The target was a bacterial response regulator, a type of protein that relays signals in two-component systems. Its binding site combined loops bearing leucine, alanine, proline, serine and glycine with neighbouring helices that presented both polar and hydrophobic side chains.

Target sequence: MAEAKPRVLVVDDDPDLLDLVQRSLSAYGFDVQTHTSALGVSNIVRASEPDFVLIDVNFPALKGDKVVGLARQYAPPGTRFILYSASDEAKLRSLAIASGADGYISKSVQGAELAQKLNAMRLKPRPASPNRNPSPVES

The starting design was a helical minibinder of 75 residues: SEVSERLGERLERILVRIQRGEEPPSHETITRLPEDARREAGSDLSPERFFSPEVLFLIRLVREEIDEYRRRHGQ

Modelled complex:
């Protein structure tokens, strides 16, 4: 039985970053969709049912950590929301806890390392409850 | 829809301006659609079915910021 490619939605207002992440993750076997705005994320996750949502924190108005709380209600229970940001780790961890995100990854992680972290997370059992103490995604 | 996303983009701009100290528009003005968008929206049953969750949240957030601004200027 052929396995379906894991699906990733990447949300960031930097189109060059989106292009880079889309190309690199696609080369590692992911089906990647990109979106440049905090707006409409809930509609996309409902329609596409991604395995992962990588979302930047720093949008000008509706911050990405807030979008996690709004969009999760419309995603399948297996969808993992991951903050993907240049913010320092202490701040990013705090935002992940407050938003209920499943984890966080620094934007310094790209290419093969990013793919490895997502694959490692995909293989782990999903907790029965929301993650109260999210950690960096480990490979 | 495109109408919901256009409103969302306008709300984002309004919010940034208010946060920078600019005088806000009225509550009623922030949800007013352009004429052609109003005809397209028609008689949709509810805002929740027409507007995305992000746009509905932005409407609430902008209204709160308008109220905060008025408190500061009304004192």

All structures and effects described here came from computation, not from experiment. Each candidate carried substitutions in the binder and was compared with the baseline, the best design up to that point.

Predicted binding to the target under E5Q, E9D and F57N was severely impaired, and the candidate could not be placed reliably. Phe57, in the binder's third helix, had packed against the target's Leu62, Lys66 and Leu70, whereas the two first-helix glutamates only grazed the site. Replacing the ring with a small polar amide was the likeliest cause, though it was not tested alone.

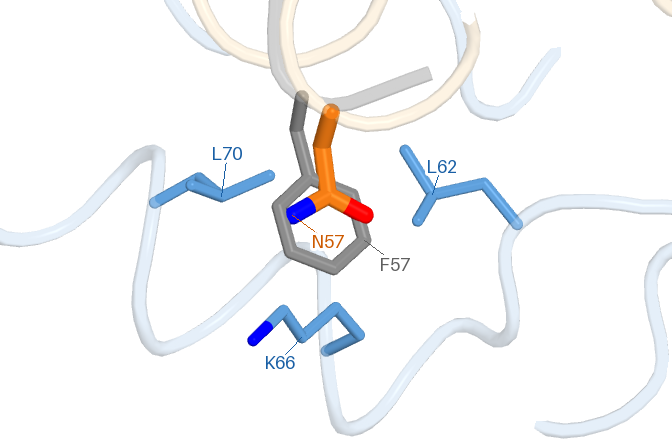
F57N beside the target's Leu62, Lys66 and Leu70, with the old side chain in gray, the new one in orange and target residues in blue. Throughout, dashed lines are the polar contacts of just the one model drawn; a bond that most other predictions lack is treated as absent in the text.

As a variant of the baseline, the candidate with E5M, P53Y and E54H was predicted to be a far weaker binder, with no dependable pose. The binder's Pro53 had rested on the target's Ser42 and Tyr74, and its Glu54 had hydrogen-bonded to the target's Gly40 and Ser42. Two aromatic rings at the start of the third helix may have disrupted this close fit.

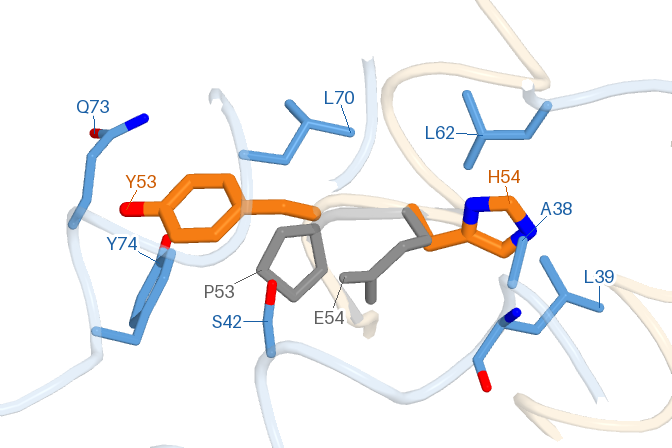
E54H and P53Y, laid onto the baseline pose, with the target's Ala38, Leu39, Ser42, Leu62, Leu70, Gln73 and Tyr74.

Within the binder, E5N, G8N and L15K together decreased the expected affinity, and the bound position became uncertain. All three lay in the first helix, where Leu15 had packed against the target's Ala61 and Gly8 had sat next to the target's Leu39. A charge at a nonpolar contact or added bulk at the glycine could have been responsible.

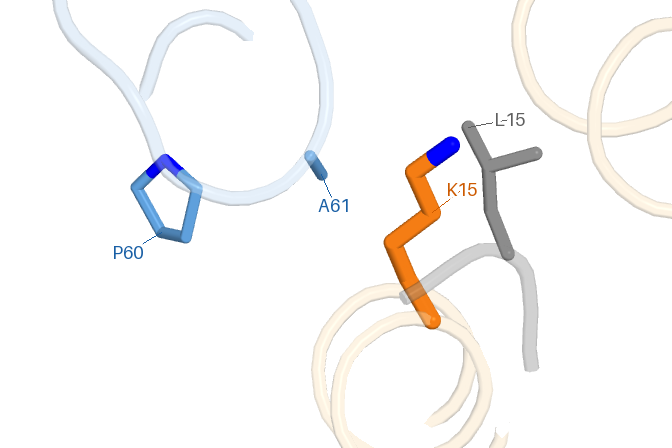
L15K beside the target's Pro60 and Ala61.

With E5R, F57R and L58Q, the computed affinity fell sharply and no convincing complex emerged. The binder's Phe57 and, more loosely, Leu58 had faced target leucines, with Leu62 common to both. Arginine and glutamine are costly to bury without polar partners, which probably made them a poor match for this patch.

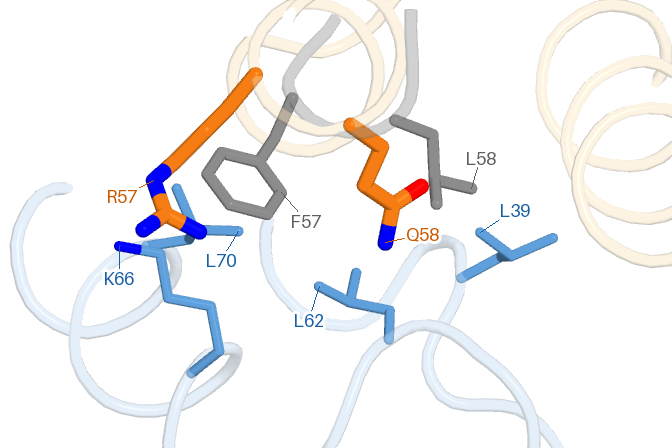
F57R and L58Q, laid onto the baseline pose, with the target's Leu39, Leu62, Lys66 and Leu70.

The modelled interaction between the target and the E12Y, P53V and F57I variant suffered badly, leaving its pose unresolved. The binder's Glu12 had lain against the target's Leu39 and Ala61, so this candidate altered packing residues in both contacting helices. Valine and isoleucine kept their positions hydrophobic, but they branch close to the backbone and may have fitted poorly. No single substitution could be blamed.

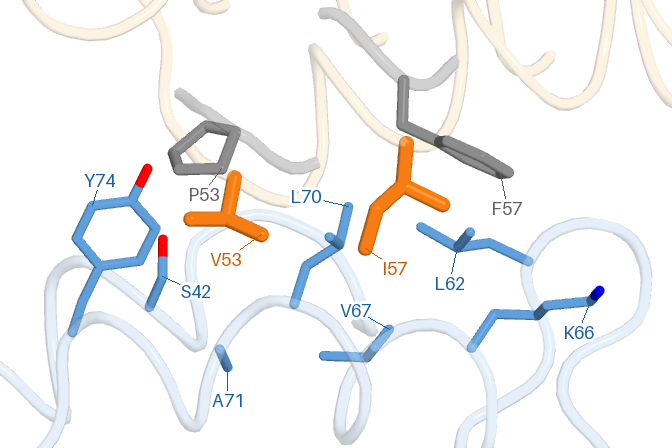
P53V and F57I among the target's Ser42, Leu62, Lys66, Val67, Leu70, Ala71 and Tyr74.

Under E54A alone, predicted binding was greatly impaired and no reliable pose remained. The binder's Glu54 had packed among the target's Leu39, Gly40, Ser42 and Leu62, hydrogen-bonding to the backbone of Gly40 and Ser42 and to the serine side chain. A carboxylate is well suited to accepting bonds from backbone amides and a hydroxyl. Alanine's methyl group can accept none, which suggested that a polar anchor had been removed.

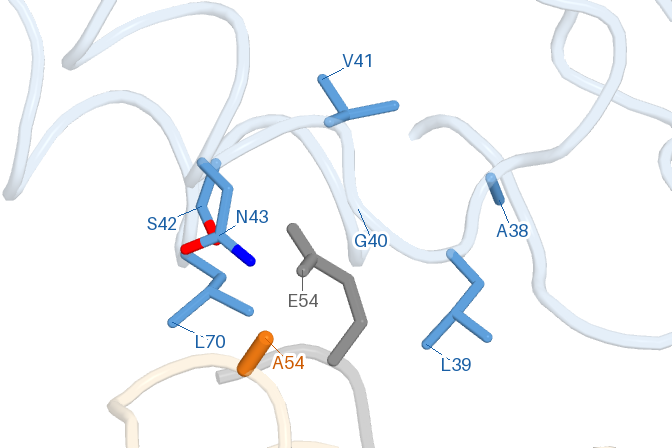
E54A with the target's stretch from Ala38 to Asn43 and its Leu70.

The candidate carrying E5Q, S52I and P53R was a stronger predicted binder than the baseline. The binder's Gln5 and its loop residue Ile52 both packed against the target's Leu39, where their predecessors had only brushed the site. Arg53 kept the binder's contact with the target's Ser42 and Tyr74 and added hydrogen bonds to Gln73 and Tyr74. Better cover for the leucine or the new bonds could have explained the gain. All three substitutions entered the baseline.

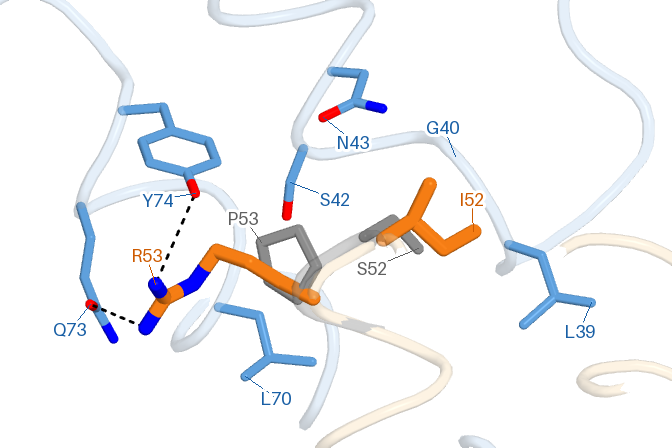
P53R and S52I with the target's Leu39, Gly40, Ser42, Asn43, Leu70, Gln73 and Tyr74.

The I52Q and L58W changes greatly decreased the binder's computed affinity, and its placement became doubtful. Glutamine put a polar group where the binder's Ile52 had met the target's Leu39. Tryptophan may have been too large for position 58, where leucine had lightly touched the target's Leu39 and Leu62.

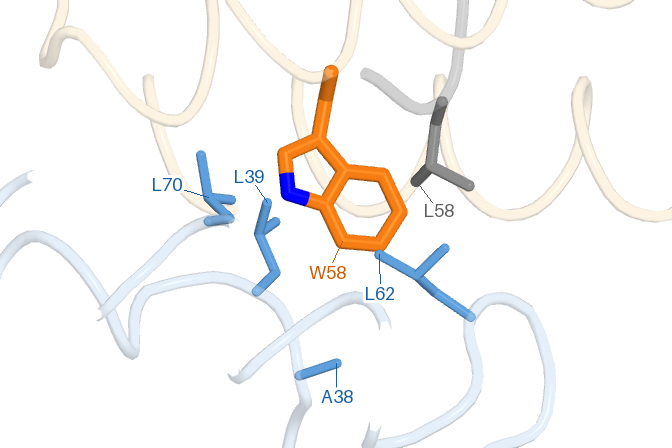
L58W near the target's Ala38, Leu39, Leu62 and Leu70.

With Q5Y, G8M and E9F, the expected affinity fell steeply. All three binder positions had bordered the target's Leu39, although only Gln5 packed against it. Large hydrophobic side chains might have crowded that leucine, but there was no trustworthy pose in which to check.

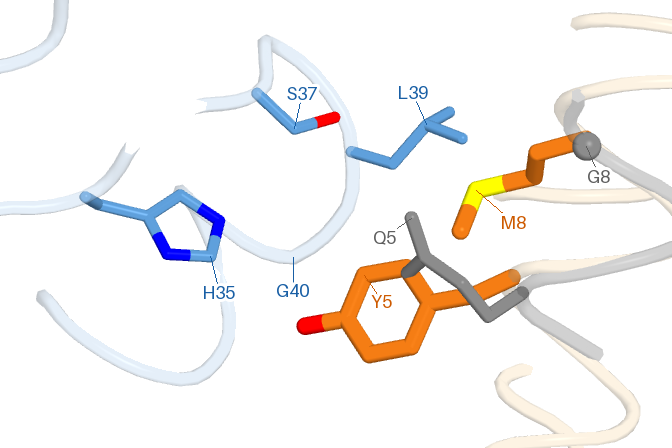
Q5Y and G8M, laid onto the baseline pose, with the target's His35, Ser37, Leu39 and Gly40.

The predicted interaction between the target and the E12L variant suffered. The binder's Leu12 still reached the target's Leu39 but no longer its Ala61, and the binder's Val16 lost its packing against the target's Pro60. Glutamate can pack through its methylene groups while leaving its charge in water, and that unbranched reach seemed to suit this spot better than added hydrophobicity.

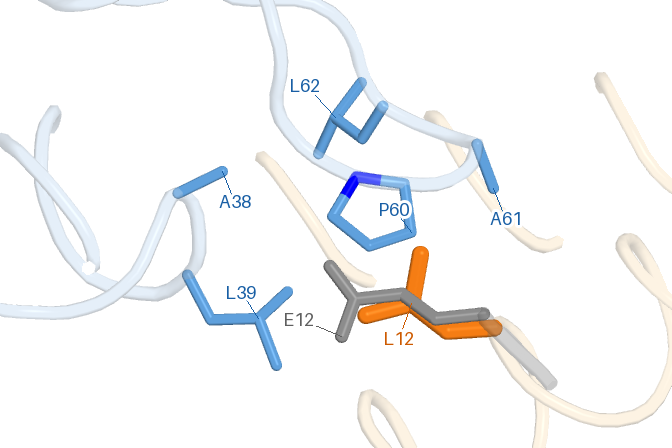
E12L with the target's Ala38, Leu39, Pro60, Ala61 and Leu62.

Modelled binding under Q5L, E9Y and E12V was heavily impaired, even though all three new side chains packed against the target's Leu39. As with E12L, binder position 12 gave up the target's Ala61, and the binder's Val16 came away from the target's Pro60. Extra contact with one target loop apparently did not make up for losses at the other.

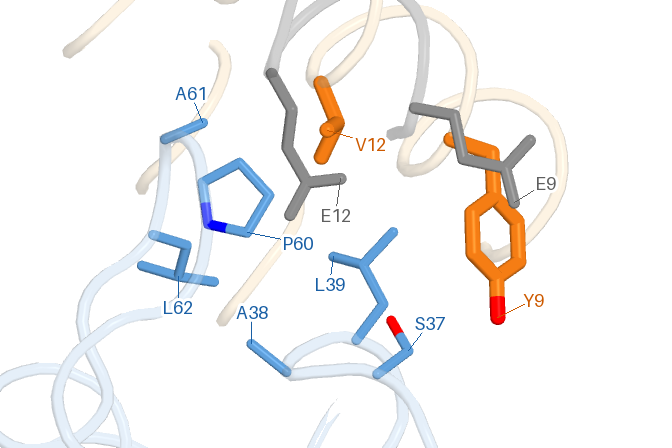
E12V and E9Y with the target's Ser37, Ala38, Leu39, Pro60, Ala61 and Leu62.

As a variant of the baseline, the R53P and L61M candidate was computed to be a stronger binder. The restored Pro53 gave up the arginine's hydrogen bonds but packed against the target's Leu70 as well as Ser42 and Tyr74. Farther along the binder's third helix, Met61 made only glancing contact with the target's Ala61 and Leu62. Proline often suits the first turn of a helix, but the contacts did not settle which change helped. Both were carried forward.

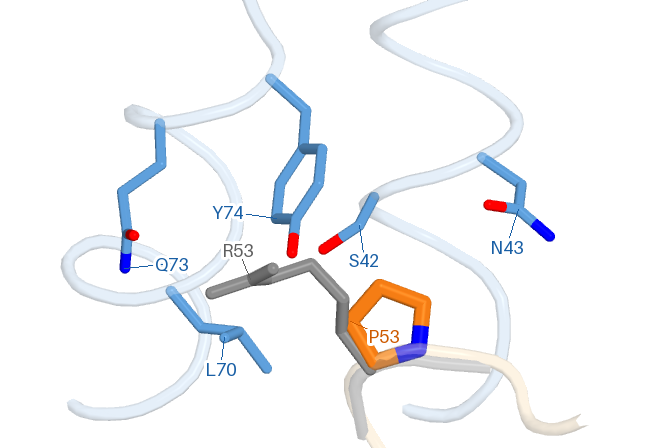
R53P with the target's Ser42, Asn43, Leu70, Gln73 and Tyr74.

Within the binder, E12W and L58Q sharply decreased predicted affinity and left no credible bound arrangement. A bulky indole replaced the glutamate that had spanned the target's Leu39 and Ala61, and a polar amide replaced the leucine near the target's Leu39 and Leu62. Either could have done the damage.

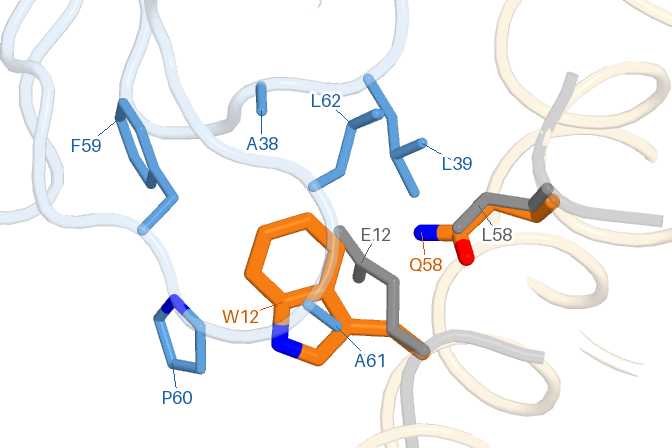
E12W and L58Q with the target's Ala38, Leu39, Phe59, Pro60, Ala61 and Leu62.

With Q5V and G8W, the modelled affinity fell a long way. The binder's Trp8 packed against the target's Ala38, Leu39 and Leu62, but its Val5 scarcely reached Leu39. The binder's Glu12 and Val16 also lost their packing against the target's Leu39 and Ala61, respectively. The indole seemed to act as a wedge, making its own contacts at the expense of its neighbours.

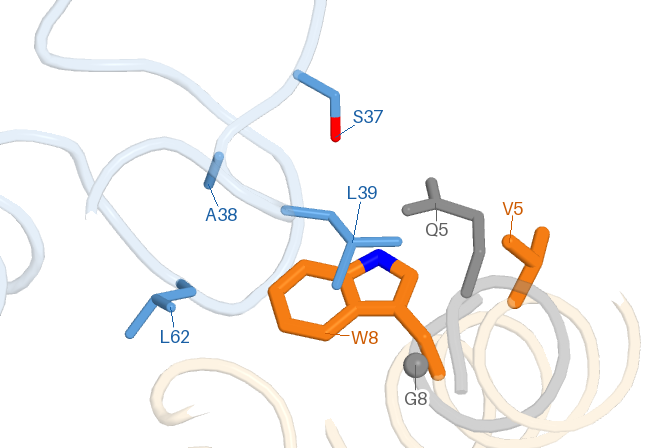
G8W and Q5V with the target's Ser37, Ala38, Leu39 and Leu62.

The computed interaction between the target and the G8S variant suffered severely, and the binder had no well-defined position. Its Gly8 had only skimmed the target's Leu39, so lost contacts did not explain the result. Since even serine was poorly tolerated, the absence of a side chain may have been what let the first helix approach closely.

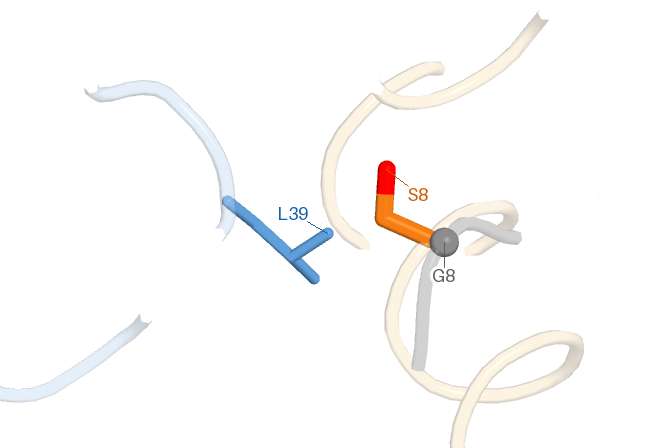
G8S beside the target's Leu39.

Binding under E12Y, I52H and P53T was predicted to be strongly impaired, with no reliable model of the complex. The binder's Glu12 and Ile52 had both packed against the target's Leu39, and its Pro53 against the target's Ser42, Leu70 and Tyr74. A ring at position 12 and more polar residues at 52 and 53 were all plausible causes.

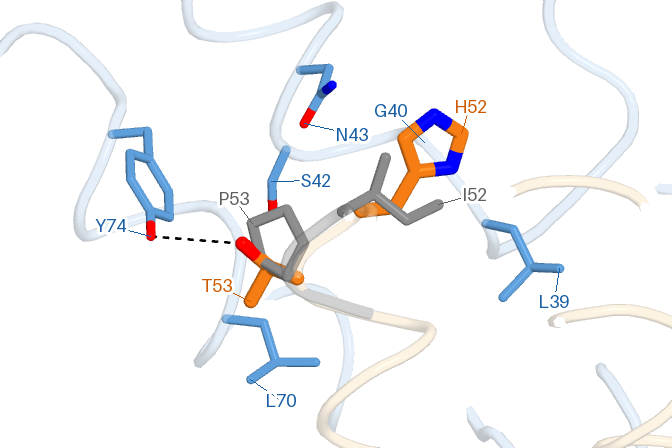
P53T and I52H with the target's Leu39, Gly40, Ser42, Asn43, Leu70 and Tyr74.

The candidate with T29E, I52S and F57L was expected to bind about as well as the baseline, and was not adopted. Position 29, in the binder's second helix, had no persistent target contact before or after. The binder's Ser52 gave up packing against the target's Leu39, while its Leu57 kept the target's Leu62 and Leu70 but not Lys66. The binder's Glu54 gained packing against the target's Ser42 and lost a hydrogen bond to the target's Val41 backbone. Opposing effects may have cancelled.

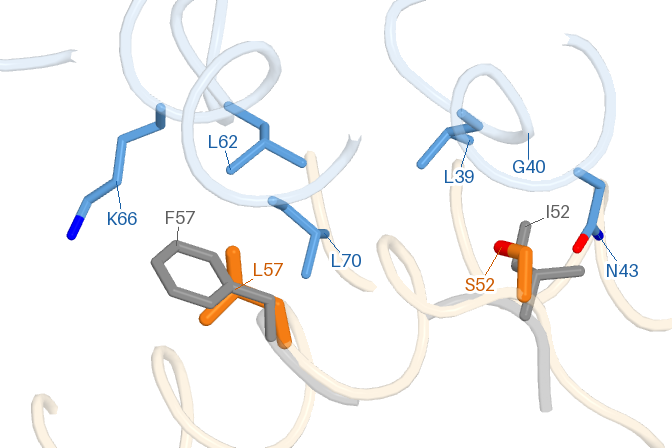
F57L and I52S with the target's Leu39, Gly40, Asn43, Leu62, Lys66 and Leu70.

On its own, the F57L change increased the binder's predicted affinity and was kept. Leu57 again met the target's Leu62 and Leu70 without Lys66, and the binder's Leu58 and Met61 now packed against Leu62 too. The smaller side chain probably let the third helix settle more closely. By comparison, T29E and I52S together had apparently offset this benefit, with the loss of Ile52 the likelier cause because it lay at the interface.

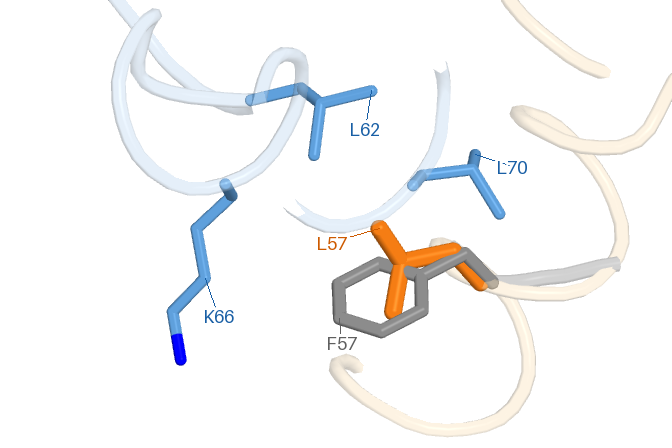
F57L with the target's Leu62, Lys66 and Leu70.

That candidate was the best overall. It differed from the start by E5Q, S52I, F57L and L61M, had a confidently modelled interface, and was predicted to bind far better than the starting design.

Final sequence: SEVSQRLGERLERILVRIQRGEEPPSHETITRLPEDARREAGSDLSPERFFIPEVLLLIRMVREEIDEYRRRHGQ

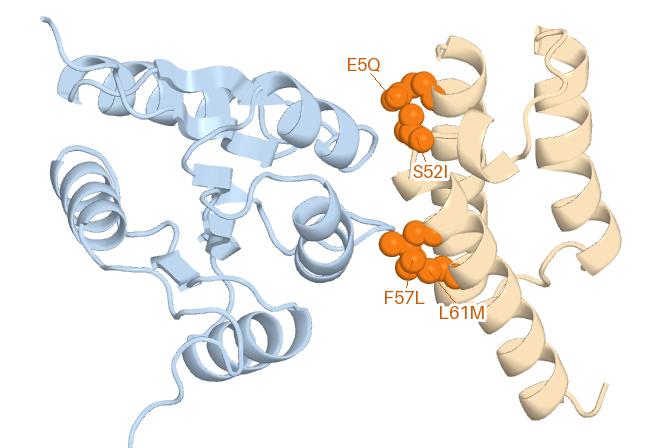
The whole final complex, with the target in pale blue, the binder in pale orange and the side chains that differ from the start as orange spheres.

The predictions favored a binder with a polar anchor surrounded by compact hydrophobic residues. The anchor was Glu54, hydrogen-bonded to the target's backbone at Gly40, Val41 and Ser42 and to the Ser42 hydroxyl. Beside it, the binder's Pro53 covered the target's Ser42, Leu70 and Tyr74, although arginine was also workable there. Leucine was preferred to phenylalanine at binder position 57, joining Leu58 and Met61 around the target's Leu62. The target's Leu39 was best served by the binder's Gln5, Glu12 and Ile52, with Gly8 apparently leaving it room, while the binder's Glu12, Leu15 and Val16 held the target loop at Pro60 and Ala61.

The clearest things to avoid, each shown by a single substitution, were removing the carboxylate at position 54, adding even a small side chain at 8, and exchanging Glu12 for leucine. Combined substitutions argued less directly against polar residues at 52, 57 and 58, a charge at 15, and aromatic bulk along the first helix or at 58. New contacts were not enough to improve predicted binding when they displaced packing already in place.